# Side-chain preferences of a minibinder against a probable oligoribonuclease

The binder covers a surface of a probable oligoribonuclease where a β-strand lies between two helical patches. The strand offers backbone groups for hydrogen bonding, while the patches mix hydrophobic side chains with charged ones. The binder has 63 residues, arranged as an N-terminal tail and two helices joined by a loop.

Target sequence: MSTLYHTCDKIEQRIIWIDCEMTGLDVEKQTLCEIALIVTDSELNTIATGPDIVIHQPKEVLDNMEEWPRNTFHENGLMEKIIASKYSMADAENEVIDFLKLHALPGKSPIAGNSIYMDRLFIKKYMPKLDKFAHYRCIDVSTIKGLVQRWYPDYKHPKKQCTHRAFDDIMESIAELKNYRESIFVKSTASSF

Starting binder sequence: LSLRESGPMTKEEERLARKHAKVSEQLLNALANYGYDSPESKRLEAETREIHKALKFEFKKRQ

In silico complex, binder last:
């Protein structure tokens, strides 16, 4: 009885994978330092890699970060790139939108990632054009992770590096979701009619 | 011009889109294996920018 539909890649079903690097987690006090994007189809195949933009922040903003995120940015090399960057927040948003217009329909594609609701808060505050371009719903891989942890306590999650560079984190999020699809979700199979 | 229409891409647009996806995958692999500052990663990033420009040009030609 179960009929499984094959779906073709539909432009309106494409997914905007985003990760942001922030100076911290409090959107009222903190800001964006890096944004990267990958557009995939609904099957998680890469359509295009977008820009990976490091956004300039003044030294006093960076010096006021909490110790752990500040040390992380030094260790992963992002700190010196932030200081040296010539991209303003507005420049970064405009380049992201310029890229997205070629690969997704306005208002149709959700933003995806791990704990993406946090990124969405910063995007809504600092990149309102990007927020409006995306669909209002998100695909949050961390929601699925939370259910897997509760319903499949023996599930072995792939080891993540968590480098805190936005592009690397996107790649890990896509891989995590692929693992859930292959290990947990019922596979879609078409039957002959 | 946007991706508003669900109609088929031109053959040139399809070729560029497939190339963009392939080079994007190569870039992601290079970033994972050699890091952001490697010559391979920088070359592939530049190539994705050139494909982006070419695709944008083809979209402008299509109404």

All structures and binding outcomes here are computational predictions, not measurements. Each candidate is made from, and compared with, the baseline, meaning the best design up to that point.

## The central strand and the patch around F167

Candidate 1 combines E25M and L28V in the binder's first helix. E25 rests against target T46, and L28 sits among target I38, T49, F167 and M171. The pair is predicted to weaken binding and is dropped. The binder cannot be placed reliably, so its new contacts are unknown. Valine may be too short to fill the leucine's space, and it suits a helix less well, but the two substitutions cannot be judged separately.

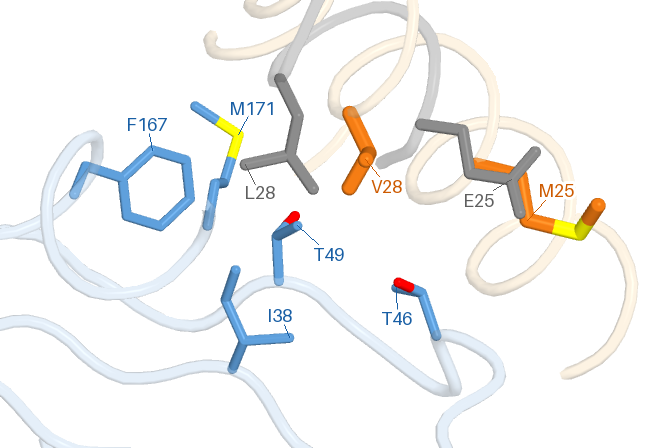
L28V and E25M beside target I38, T46, T49, F167 and M171, with old side chains in gray, new ones in orange and target residues in blue. Each close-up shows one of several predicted models, with close polar atoms joined by dashes; some don't hold up in repeat predictions, and the text doesn't count them.

Candidate 2 pairs E25L with Y36E. Binder E25 touches target T46, while Y36, in the connecting loop, lies against target R165 and D168 and hydrogen-bonds to the D168 backbone. The result is far inferior by the score, and the starting design remains the baseline. No dependable model of the complex emerges. Replacing an aromatic ring with a negative charge near D168 is a plausible cause, though E25L may contribute.

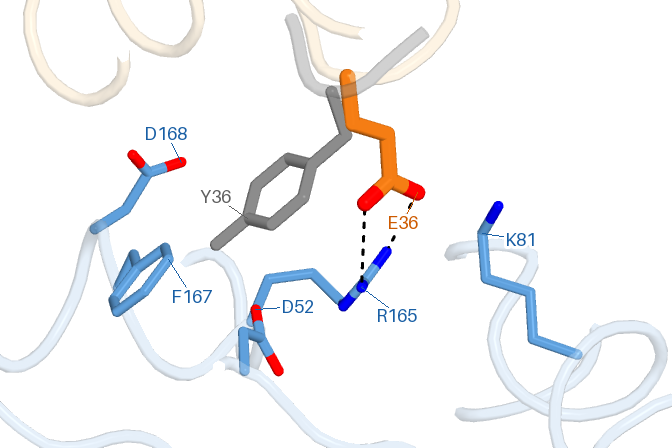
Y36E with target D52, K81, R165, F167 and D168.

Candidate 3 carries E45Y in the second helix, where the glutamate has no lasting contact with the target. The modelled interface improves greatly, and this becomes the baseline. Y45 lies against target P51 and F167 and hydrogen-bonds to the backbone of target D52, while binder Y36 gains a hydrogen bond to D52 as well. Tyrosine probably suits the site because its ring covers nonpolar surface while its hydroxyl reaches the strand backbone.

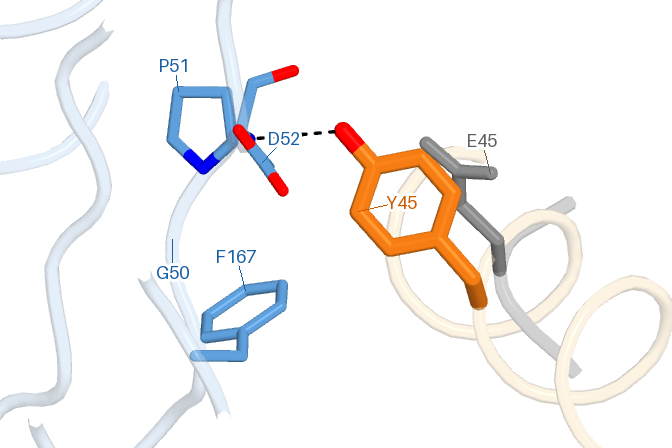
E45Y with target G50, P51, D52 and F167.

Candidate 4 introduces D37A in the connecting loop. D37 forms a salt bridge with target K81 in the starting design but only grazes it in the baseline. The predicted effect is neutral, and the aspartate stays. Alanine makes no persistent contact, which suggests that this charge pair contributes little.

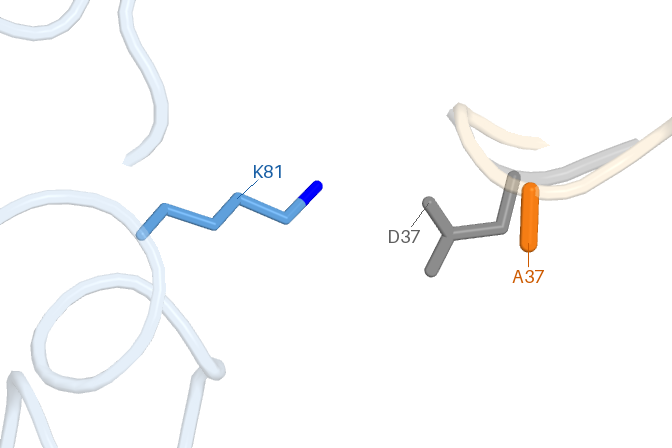
D37A near target K81.

Candidate 5 has S24G in the first helix. The serine sits against target A48 and T49, hydrogen-bonding to both the backbone and the side chain of T49. The substitution is predicted to weaken binding sharply and is not kept. Glycine retains only a faint contact with T49. Elsewhere, binder Y36 gains a hydrogen bond to the target D168 backbone, and binder R4 loses contact with target L105. The serine's lost hydrogen bonds are the likely cause, perhaps compounded by glycine's tendency to loosen helices.

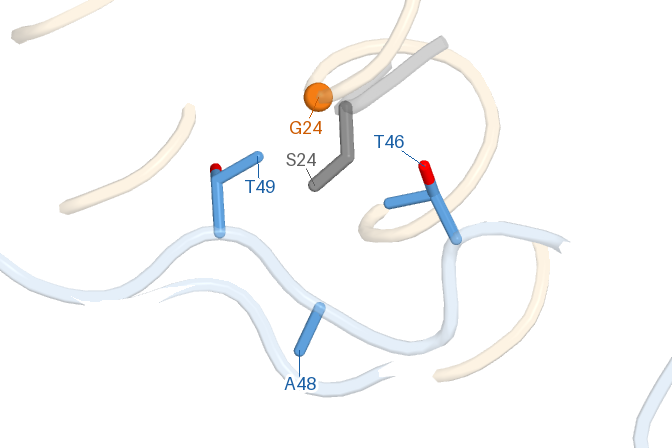
S24G with target T46, A48 and T49.

Candidate 6 joins Y36P to R49D. Binder Y36 contacts target R165, F167 and D168 and hydrogen-bonds to D52. Binder R49, on the second helix, lies over target G50 and P51 and hydrogen-bonds to the T49 backbone. The predicted effect is strongly negative, so neither is adopted. The binder's placement becomes uncertain. Proline lacks tyrosine's aromatic ring and hydroxyl, and aspartate lacks arginine's reach and hydrogen-bond donors, so either could be responsible.

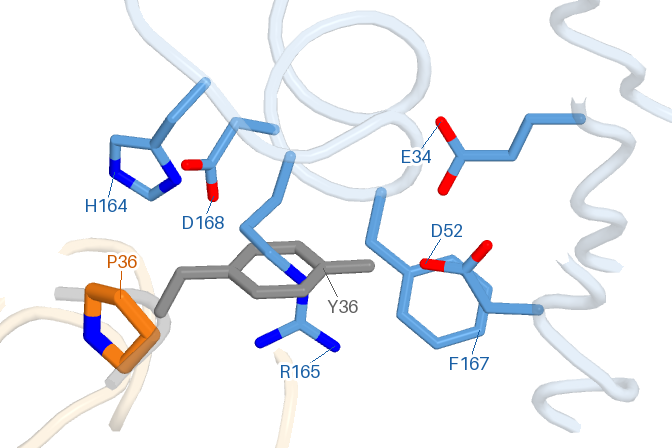
Y36P with target D52, R165, F167, D168 and their neighbours.

## The face of the second helix

Candidate 7 makes the substitution K56Y, at a lysine that forms a salt bridge with target D98. It is about level with the baseline by the score, and K56 stays. The tyrosine hydrogen-bonds to D98 and leans on both D98 and target L102, while binder H52 loses its contact with L102. The gains and losses seem to cancel.

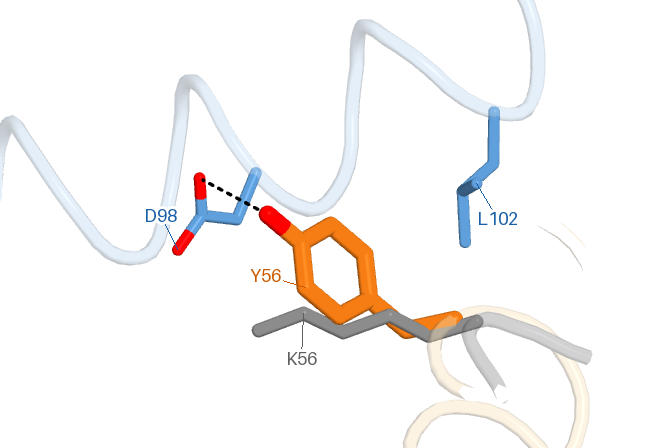
K56Y with target D98 and L102.

Candidate 8 combines Y45M and R49D. Binder Y45 touches target P51, F167 and the D52 backbone, and binder R49 runs along target T49, G50 and P51. The modelled interface deteriorates, leaving the baseline unchanged. Neither new side chain holds a contact with the target, and binder H52 parts from target L102. The second helix probably loses its hold on the strand, although each substitution's share is unknown.

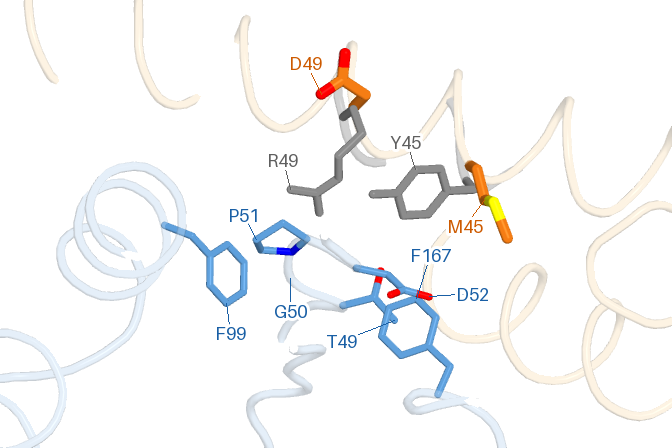
Y45M and R49D with target T49, G50, P51, D52, F99 and F167.

Candidate 9 introduces T48Q, at a binder threonine that only brushes target T49. It is far inferior by the score and is set aside. There is no reliable bound arrangement to inspect, and the slight original contact does not explain so large an effect. One possibility is that a longer side chain lacks room here.

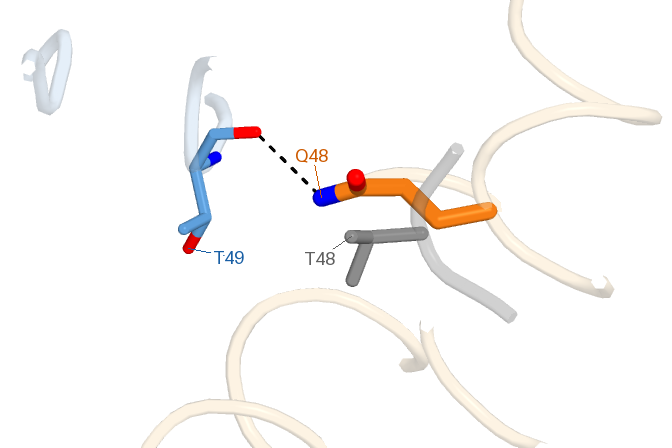
T48Q beside target T49.

Candidate 10 carries R49S alone, replacing the arginine that covers target G50 and P51 and bonds to the T49 backbone. Binding is predicted to weaken, so R49 is retained. Serine makes no steady contact, and the binder's tail also loosens, with L3 leaving target I11 and H103, and R4 leaving target L105. The serine is probably too short to reach the strand.

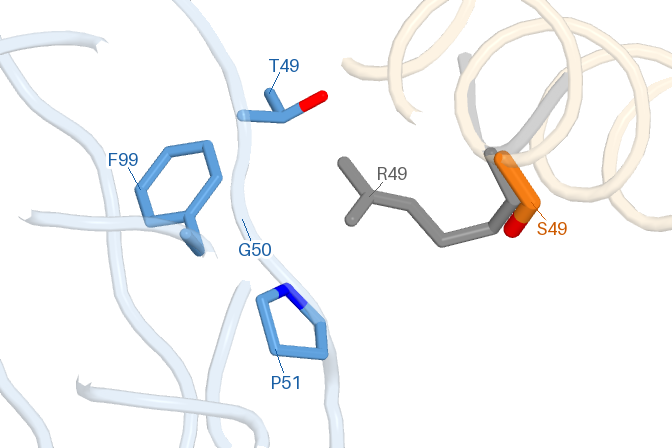
R49S with target T49, G50, P51 and F99.

## The patch around L102 and the adjoining strand

Candidate 11 pairs R4Y in the tail with E25Q in the first helix. R4 forms a salt bridge with target E12 and touches L105, while E25 rests on target T46 and hydrogen-bonds to it. The pair is predicted to strengthen binding greatly, and both substitutions join E45Y in the baseline.

Y4 nestles among target I11, L102, H103 and L105 and hydrogen-bonds to R14, and Q25 keeps a hydrogen bond to T46. The tail's other contacts shift: binder S2 meets target K101, binder E5 meets target P106, and binder L3 gives up I11 and H103 while forming a backbone-to-backbone hydrogen bond with K101. Binder Y36 loses its bond to target D52. An aromatic anchor for the tail is the likeliest explanation, but neither substitution is tested alone.

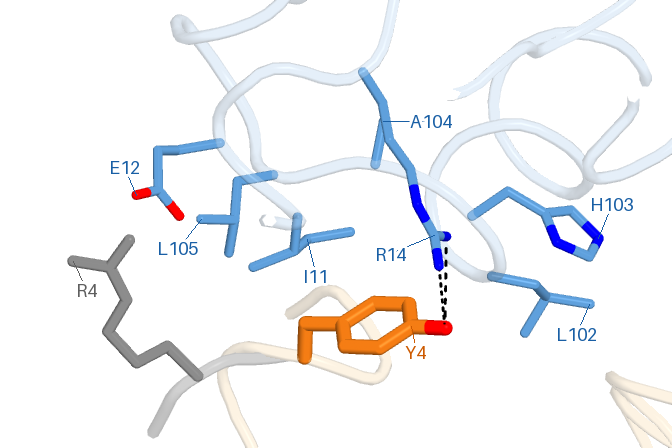
R4Y with target I11, E12, R14, L102, H103 and L105.

Candidate 12 has H52E in the second helix, where the histidine rests against target F99. The predicted effect is negative, and H52 stays. Glutamate keeps the F99 contact, adds target L102 and hydrogen-bonds to target H103, while binder H20 loses its bond to the target T49 backbone. That loss, or the cost of placing a charge against hydrophobic residues, may outweigh the additions.

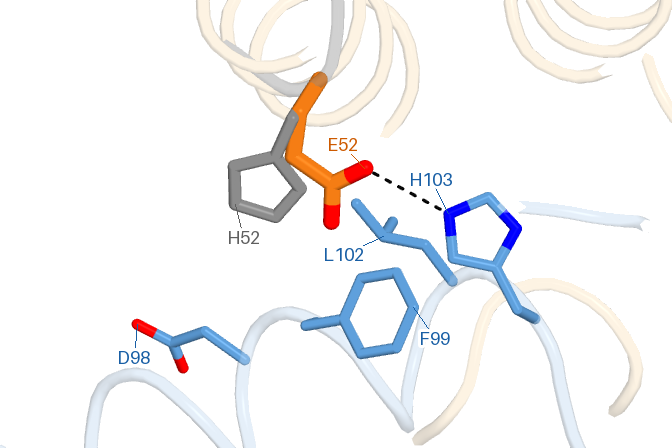
H52E with target D98, F99, L102 and H103.

Candidate 13 introduces R49W, at the arginine lying along target T49, G50 and P51. It is inferior by the score and is not carried forward. Tryptophan only skims target P51, Y87 and E95, and the hydrogen bond to the T49 backbone is gone. Bulk alone apparently cannot replace a flexible chain with hydrogen-bond donors at its tip.

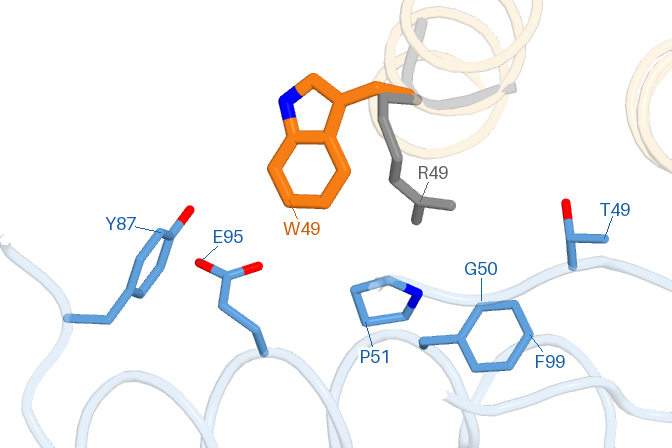
R49W with target T49, G50, P51, Y87, E95 and F99.

Candidate 14 combines Y4W and R49I. Y4 occupies the site formed by target I11, R14, L102, H103 and L105, and R49 holds the strand from T49 to P51. The modelled interface deteriorates, and the baseline stands. W4 fills much the same site, touching I11, R14, H103 and L105 and bonding to the L102 backbone, whereas I49 has no lasting target contact. Given the other results at position 49, losing arginine could account for the outcome, which leaves the merit of W4 unresolved.

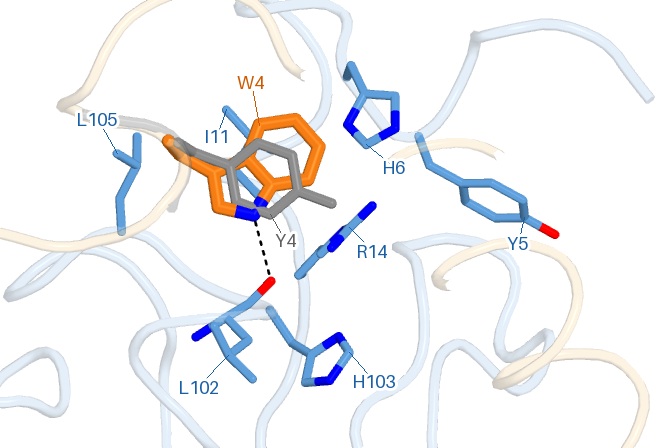
Y4W with target I11, R14, L102, H103 and L105.

Candidate 15 places H20R and Q25R in the first helix. H20 touches target A48 and H103 and hydrogen-bonds to the T49 backbone, and Q25 bonds to target T46. Binding is predicted to weaken greatly, and both are discarded. R20 contacts target A48, F99 and H103, with a hydrogen bond to H103 instead of T49, while R25 lies on T46 and bonds to its backbone. Binder A21 leaves target I47, and binder Y36 gains a bond to the target D168 backbone. Binder R49 gives up the T49 backbone and P51 for a salt bridge with target E95. The weakened hold on the strand probably matters more than the new contacts, though neither arginine can be singled out.

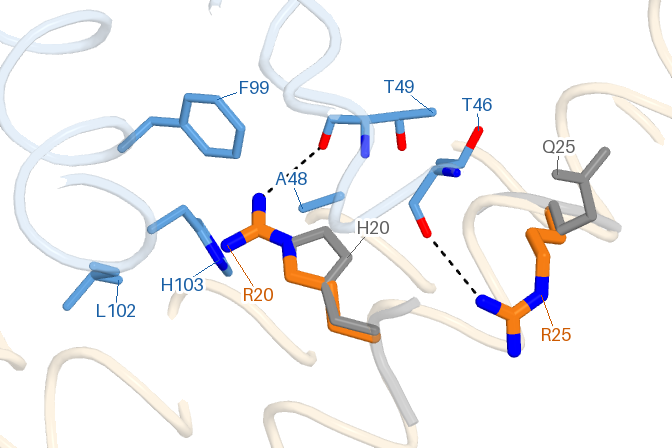
H20R and Q25R with target T46, A48, T49, F99, L102 and H103.

Candidate 16 carries H52Y, replacing the histidine that touches target F99. The predicted effect is negative, so histidine is kept. Tyrosine touches both F99 and L102, and the contacts do not explain the decline. As with glutamate, reaching L102 from this position brings no net benefit.

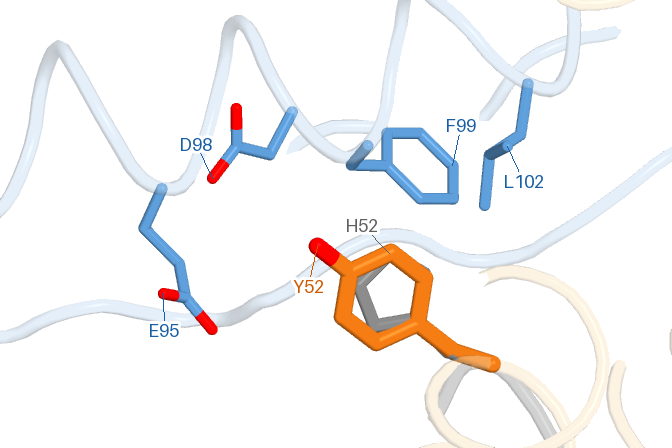
H52Y with target E95, D98, F99 and L102.

## The tip of the tail beside K101

Candidate 17 has L1F at the binder's N-terminus, where leucine makes only glancing contact with target K101. Predicted binding is essentially unchanged, and L1 stays. Phenylalanine is just as loosely engaged, although binder S2 gains a hydrogen bond to the target A104 backbone and binder Y4 settles against target R14. The terminal side chain is probably too exposed to matter much.

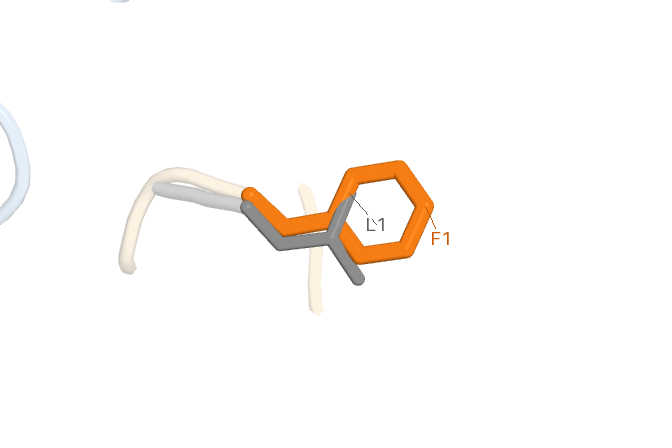
L1F, with no target residue close enough to be drawn.

Candidate 18 introduces L3I. The leucine lies against target L102, and its backbone hydrogen-bonds to that of target K101. The two designs are about equal by the score, so L3 remains. Isoleucine preserves both interactions, while binder S2 gains a bond to the target A104 backbone and binder Y4 loses contact with L102. Either aliphatic side chain seems adequate, as might be expected where part of the interaction comes from the backbone.

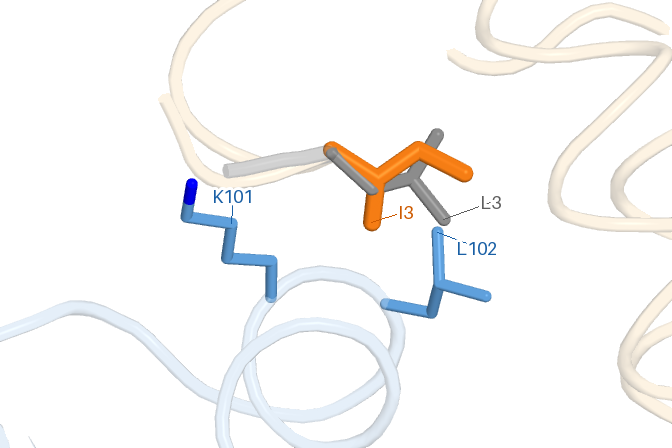
L3I with target K101 and L102.

## The whole interface

The best design of the series is candidate 11, which carries R4Y, E25Q and E45Y and is far superior to the starting design by the score.

Final binder sequence: LSLYESGPMTKEEERLARKHAKVSQQLLNALANYGYDSPESKRLYAETREIHKALKFEFKKRQ

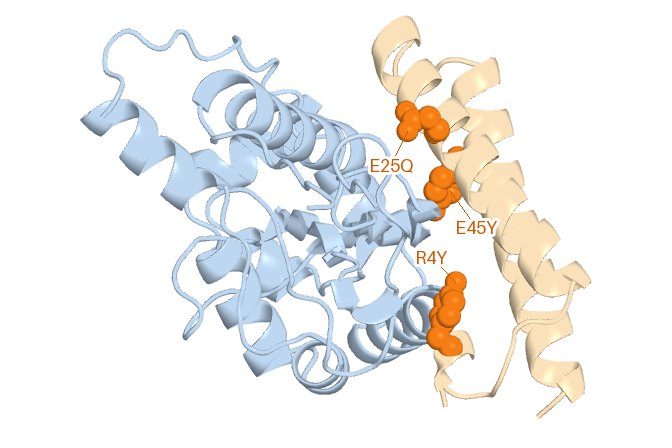
The final complex, with the target in pale blue, the binder in pale orange and the side chains that differ from the start as orange spheres.

The predictions favor a binder that hydrogen-bonds to the target strand from T49 to D52 and covers the hydrophobic patches on either side. The clearest evidence, from single substitutions, supports serine at binder position 24 against target T49, tyrosine at 45 between F167 and the D52 backbone, and arginine at 49 reaching the T49 backbone. Threonine at 48 and histidine at 52 are also preferred to the alternatives tried, for less clear reasons.

Paired substitutions give more tentative support to tyrosine at binder position 4 in the site around target I11 and L105, here accompanied by glutamine at 25. They likewise point to histidine at 20 beside the strand, leucine at 28 against target I38 and M171, and tyrosine at 36 over target R165, F167 and D168. Binder positions 1, 3, 37 and 56 each tolerate the one substitution tried.

The predictions disfavor glycine at 24, glutamine at 48, glutamate or tyrosine at 52, and every tested replacement of R49. More broadly, they argue against giving up hydrogen bonds to the strand backbone, even when new side-chain contacts appear elsewhere.